Mutations in a minibinder against a DUF6984 domain-containing protein

The target is a DUF6984 domain-containing protein from Burkholderiaceae.

Target sequence: MIQILAEERKKLLRRMGELGNFPSIKLVLDENLIVEDLNDGGMGSFKIILPLEYQGKNTGQSAIDVVSEDVDGVMLIASLFLNERGFPCEVDIWKVDFSTLVRLPTTWELANFPRFPGSGTGENSC

Starting binder sequence: MSEKEKERILEIMLEEFKKNGFTDEEQEEIKDLFERFLQKRKNPSFGQAYFALMLIVKLIKKKRQ

Here is the predicted structure of the unmutated complex.
């Protein structure tokens, strides 16, 4: 579905821009952005349909991941994808049990990824 | 992820199964949720995959109380 960026999604984008220091997000949020829902089973993922002058290829790597909790107590991870020009183009939302999103939270914090214990062993000797 | 990193994720999953004493049904649910995560998020880093697995484990532990 194609629709105008809702306030809860705007708050999420704004929070990600603050936590990750992505000033391009604030710039594009002054626009009346159009979004398209992704077919992910109702977890709330969406594409951002940017004005032509900001469009570019999705880099395919998340720039930042944030966590919250749905009202049913199930954890959510939202991941921001930037295009090659540094503008936001997609938000992926994963609900851990894959159930339908009940209500998009208004508070989000950085995901703290634990370090892989073996990631620093031996491979830095080069 | 590299093949070595994928193997390590599988080892961690199996270690969690032993540590927590998950039933066969719980183990299958963890495997299913993790496989679906991998299909949803293409090309995750090792850290992202590890974090996702731990959240799934936490979810299943919470459900069994």

All structures and binding effects described here are computed, not measured.

(1) The predicted effect of A52→Q + L59→D on binding, judged against the starting design as the reference, is a large reduction. In binder helix 3, L59 lies against target V74, V96 and D97, whereas D59 finds no lasting partner, perhaps because a carboxylate suits neither the valines nor the acidic D97. Q52, like A52, touches target W94. The binder also docks differently, which obscures each mutation's share.

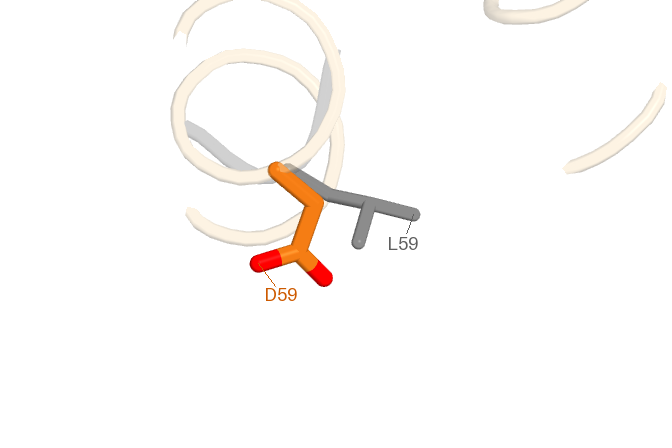
L59→D, with the old binder laid onto the new pose and no target residue near enough to draw; close-ups show old side chains in gray, new ones in orange and target residues in blue. Only one of the repeated predictions is pictured each time, with dashes for its possible hydrogen bonds; some don't hold up in repeat predictions, and the text doesn't count them.

(2) Binding under R41→H + L59→M is predicted to be severely impaired. The binder's loop residue R41 forms a salt bridge with target D65 and a hydrogen bond to S79. The shorter, mostly uncharged histidine trades both for a hydrogen bond to target D92. M59 keeps target V96 and D97 but loses V74. Either loss could contribute.

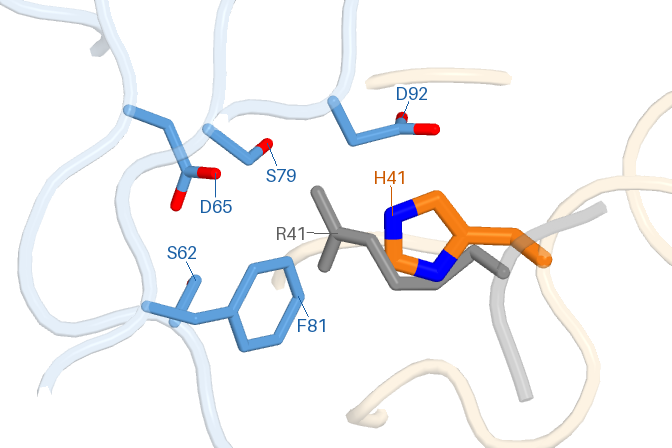
R41→H with target S62, D65, S79, F81 and D92.

(3) The F46→Y + F51→Y mutant is expected to bind more strongly and becomes the reference. Both helix 3 positions keep an aromatic ring and acquire a hydroxyl. Y46 adds target R115 to its contact with F116, while Y51 retains target I77, A111 and F113 but leaves V67. Tyrosine may suit the partly polar surroundings of this target loop, although no new hydrogen bond accounts for the gain.

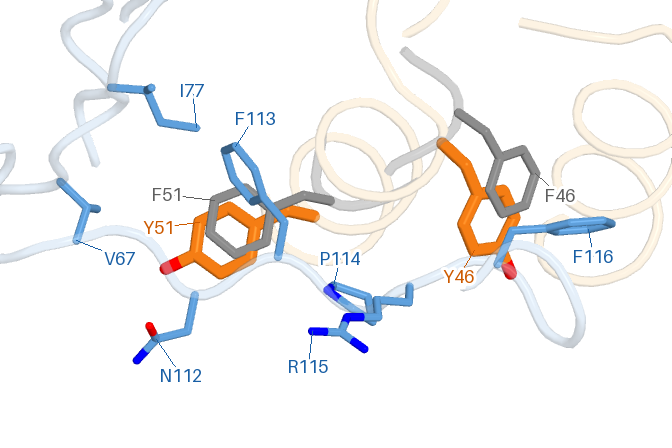
F51→Y and F46→Y with target V67, I77 and N112 through F116.

(4) The computed effect of R8→Y + F37→Y + L59→H is an improvement, and all three are carried forward. In helix 1, Y8 covers target P117 as well as F116, plausibly because a ring stacks well on proline. In helix 2, Y37 rests on target W94 as F37 does. H59 reaches target V74, V96 and D97, where the reference's leucine meets only the last two. A polar ring may suit that mixed patch, but no mutation is isolated.

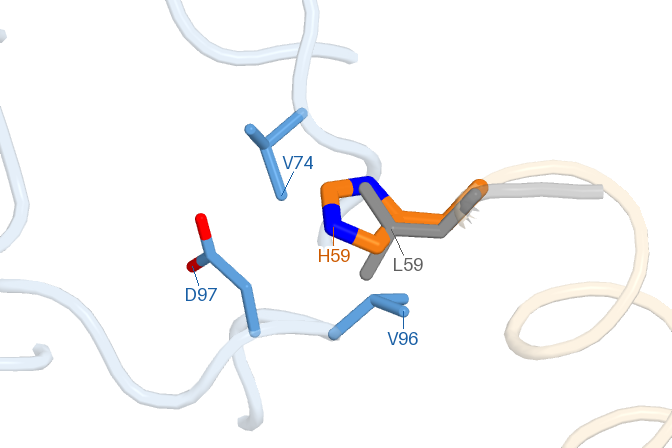
L59→H with target V74, V96 and D97.

(5) Modelled binding under G47→M + H59→Q + K62→E is greatly impaired. K62 makes a salt bridge with target E69 and a hydrogen bond to the G73 backbone, and reversing its charge removes both. Q59 retains only target V96. M47 presses on target F113 and F116, where glycine only grazes the loop, while binder K4 and E5 lose F116 and Y46 loses R115. The added bulk may displace the loop.

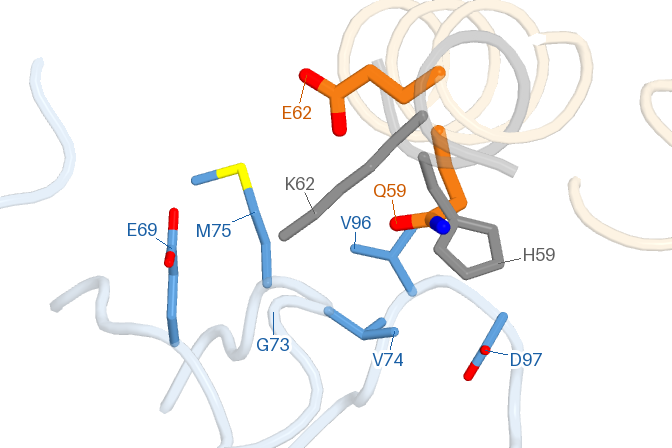
H59→Q and K62→E with target E69, G73, V74, M75, V96 and D97.

(6) The Y8→V + Q48→L mutant is predicted to bind about as strongly as the reference, which is retained. V8 holds target F116 but not P117. In helix 3, Q48 hydrogen-bonds to target S62 and D65 and touches F113, whereas L48 lies against D65, I77 and F113. The extra packing, and a new hydrogen bond from binder R41 to target S62, may offset the losses.

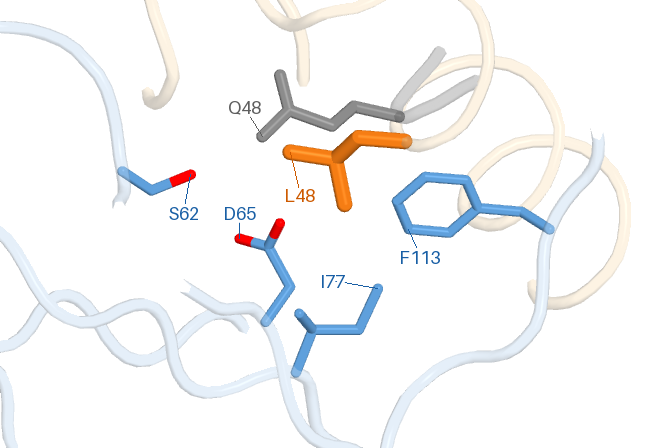
Q48→L with target S62, D65, I77 and F113.

(7) The predicted effect of E5→Q + Y8→F + Q48→R is neutral, and none is kept. Q5 and F8 reproduce their predecessors' contacts with the target's F116 region, so neither the charge nor the hydroxyl seems necessary. R48 forms a salt bridge with target D65, bonds to the S62 backbone and still touches F113. The new charge pair may merely substitute for glutamine's hydrogen bond.

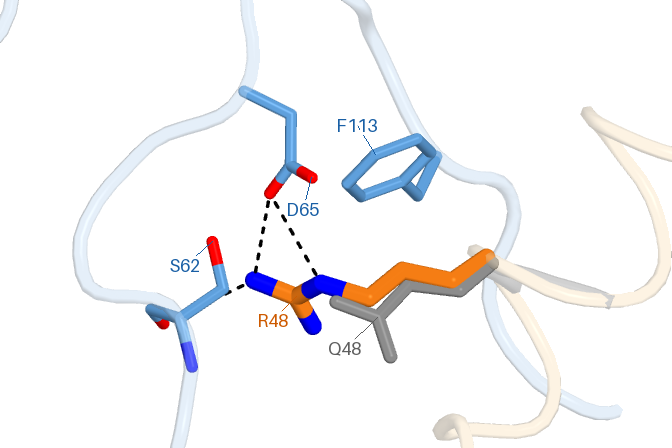
Q48→R with target S62, D65 and F113.

(8) Binding under L33→A + L55→M is computed to be impaired. L33 in helix 2 lies against target D97 and F98, while alanine scarcely reaches F98. L55 in helix 3 spans target M75, I77 and V96, but methionine meets only M75. Binder Y51 regains target V67, yet the thinner packing at both leucine sites probably outweighs this.

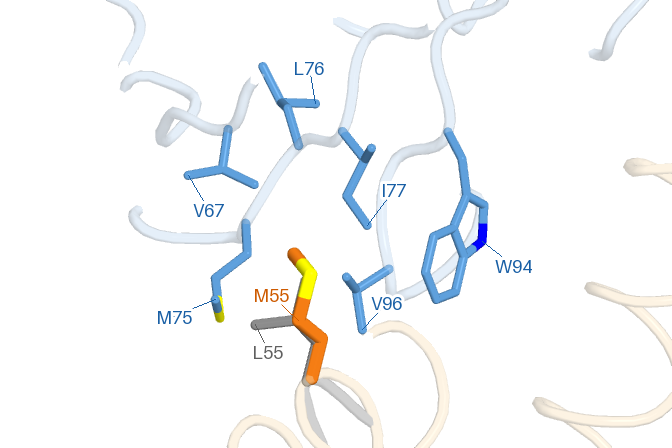
L55→M with target V67, M75, L76, I77, W94 and V96.

(9) The E5→L + Y37→F + Y51→W mutant is expected to bind less strongly. L5 loses target F116, and F37 stays on W94. The larger W51 keeps target I77 and F113, exchanging A111 for W94 and P114. Binder Y50 gains target R115 through P117, while K4, L33 and Y46 each lose a contact. The indole may force a rearrangement that costs more than it adds.

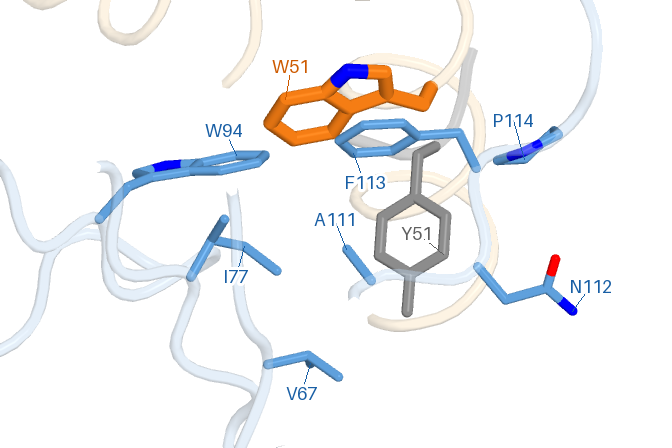
Y51→W with target V67, I77, W94 and A111 through P114.

(10) Judged against the reference, the modelled effect of Y8→W + K62→R is neutral, and neither is adopted. W8 covers target F116 and P117 as tyrosine does. R62 preserves lysine's salt bridge with target E69 and its bond to the G73 backbone. Both mutations conserve the chemistry in use, which probably explains the tolerance.

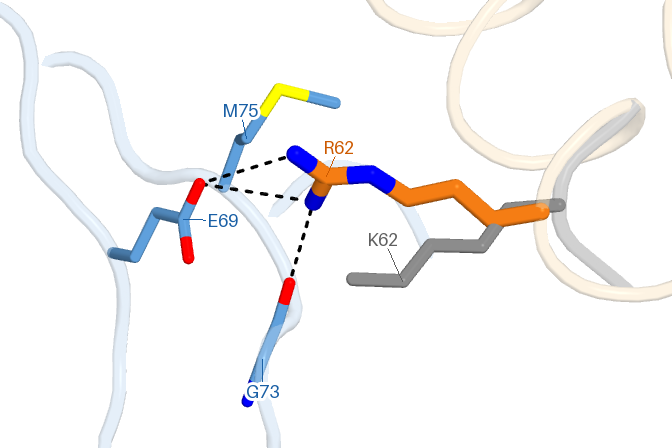
K62→R with target E69, G73 and M75.

(11) Predicted binding under Y8→Q + A52→F is severely impaired. Q8 loses target F116 and P117, and binder K4 and Y46 lose F116 and R115, respectively. F52 adds target I77 to alanine's contact with W94. Since mutant 1 also enlarges position 52 and fares poorly, space beside W94 may be tight, though both mutants carry a second mutation.

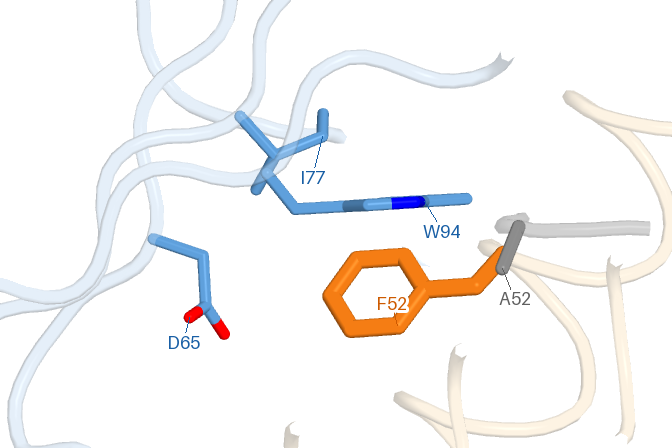
A52→F with target D65, I77 and W94.

(12) The E5→M + H59→Y mutant is predicted to bind about as well as the reference, which stands. M5 touches target F116 as glutamate does, and Y59 matches histidine's contacts with target V74, V96 and D97. Either polar ring appears able to cover this patch.

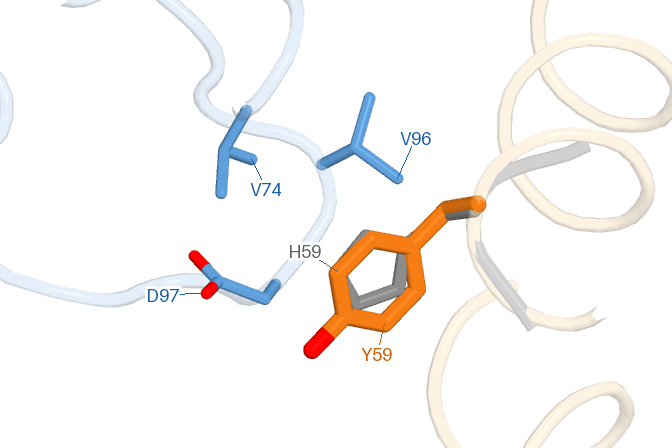
H59→Y with target V74, V96 and D97.

(13) The computed effect of Y50→H + K58→N is an improvement, making this mutant the reference. In helix 3, H50 rests on target P114 as tyrosine does, and neither K58 nor N58 has a persistent target partner. Binder Y51 gains target P114 while Y46 loses P117. These small shifts do not explain the gain.

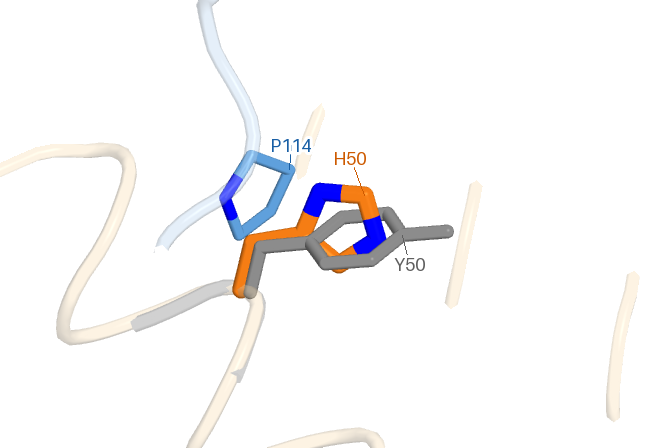
Y50→H with target P114.

(14) Binding under Y46→F + H59→L, which restores two starting residues, is predicted to be impaired. F46 still meets target R115 and F116, and L59 still meets V74, V96 and D97. Nearby, binder Y51 loses target P114 and L55 loses W94. The result suggests that at least one of the two polar rings helps seat helix 3.

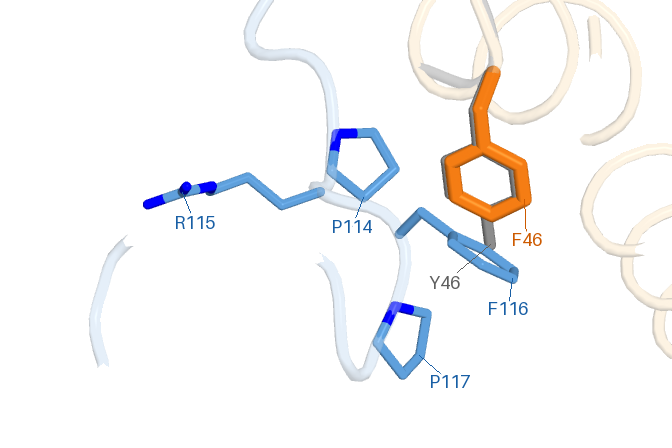
Y46→F with target P114 through P117.

(15) The E5→L + G47→P mutant is expected to bind less strongly. L5 again loses target F116. P47 contacts target F113 and F116, but binder Y8 loses P117 and Y46 loses R115. Proline may crowd the target loop or strain helix 3. Binder K62 regains its salt bridge with target E69, evidently without compensating.

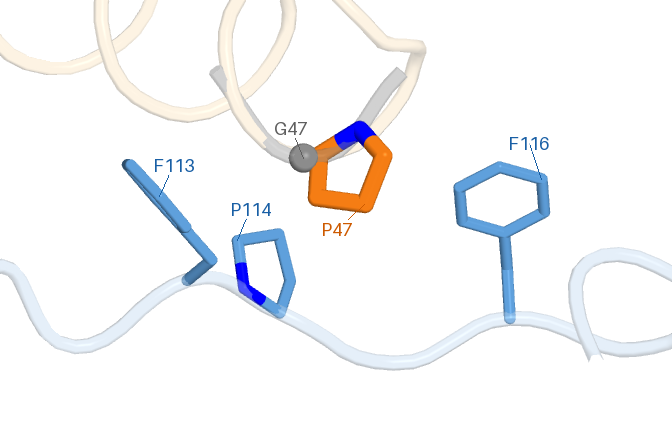
G47→P with target F113, P114 and F116.

(16) The predicted effect of L33→S + R41→M + G47→N is a large reduction. S33 gives up target D97 and only brushes F98. M41 forfeits arginine's salt bridge with target D65, hydrogen bonds to S62 and S79, and packing on F81. N47 touches target F113, and binder Y46 loses R115, as with the other replacements of G47. With three sites disturbed, the cost cannot be assigned to one.

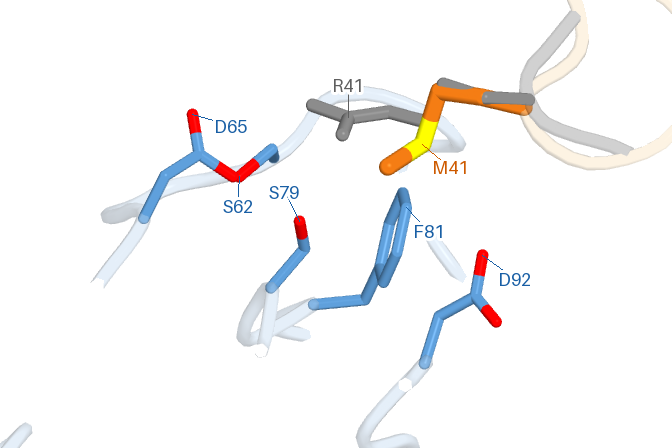
R41→M with target S62, D65, S79, F81 and D92.

(17) Modelled binding under K4→Y + K40→W + I56→Y is greatly impaired. K40 in helix 2 forms salt bridges with target D40 and D92 and hydrogen bonds to S45 and the I93 backbone. Tryptophan offers only packing there, probably a poor exchange at an acidic site. Y56 keeps isoleucine's contacts with target W94 and V96 and adds hydrogen bonds to both, but Y4 hardly reaches F116, and binder R41 loses its salt bridge with target D65.

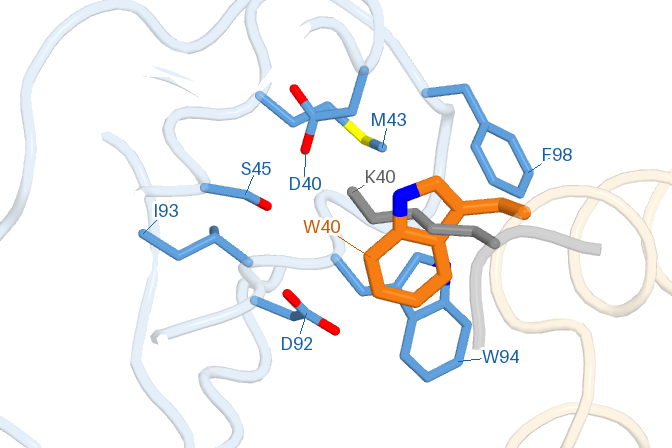
K40→W with target D40, M43, S45, D92, I93, W94 and F98.

(18) The Y37→W + R41→L mutant is predicted to bind about as strongly, and the reference is unchanged. W37 stays on target W94. L41 loses arginine's polar bonds but lies against target F81 and D92, while binder K42 gains contact with F81 and a salt bridge with target E90. The D65 salt bridge is therefore dispensable here, perhaps because K42 compensates, a gain not seen with H41 or M41.

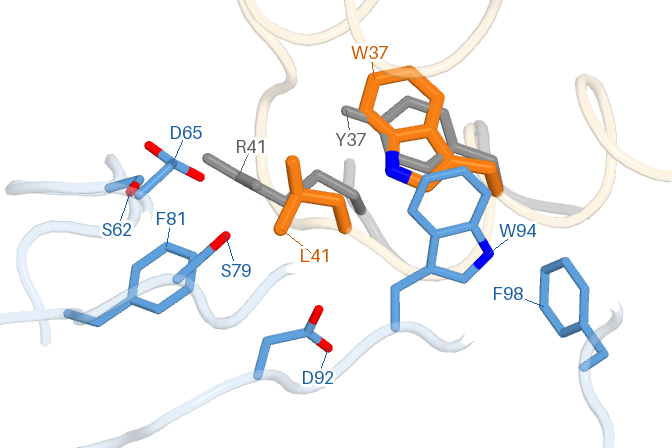
R41→L and Y37→W with target S62, D65, S79, F81, D92, W94 and F98.

The best design is mutant 13, which carries R8→Y + F37→Y + F46→Y + Y50→H + F51→Y + K58→N + L59→H. It is predicted to bind far more strongly than the starting design, and its interface is modelled with confidence.

Final binder sequence: MSEKEKEYILEIMLEEFKKNGFTDEEQEEIKDLFERYLQKRKNPSYGQAHYALMLIVNHIKKKRQ

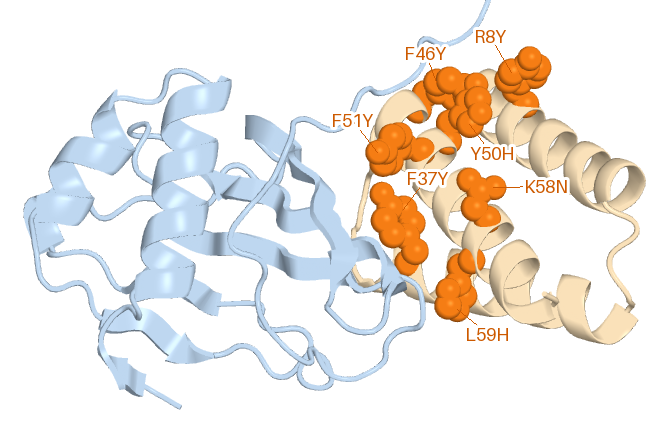
The final complex, with the target in pale blue, the binder in pale orange and side chains that differ from the start as orange spheres.

Most mutations are tested in combination, so preferences at single positions are inferences. Around target I77, W94, V96 and F98, the predictions favor close nonpolar packing from binder L33, A52, L55 and I56, with an aromatic at 37. Along the target loop from A111 to P117, they favor binder Y46, H50 and Y51, with glycine at 47. A ring at binder position 8 covers target F116 and P117, though valine is tolerated. Histidine or tyrosine at 59 suits target V74, V96 and D97.

Among polar contacts, the predictions favor binder K40 at target D40 and D92, and lysine or arginine at 62 near target E69 and G73. Binder R41 serves target S62, D65 and S79, although leucine is tolerated alongside W37, and position 48 accepts glutamine, leucine or arginine. Changes to avoid, judging by the weaker predicted binders that contain them, are added bulk at binder positions 47, 51 or 52, small residues at 33, methionine at 55, leucine at 5, loss of the charge at 40, and acidic side chains at 59 or 62.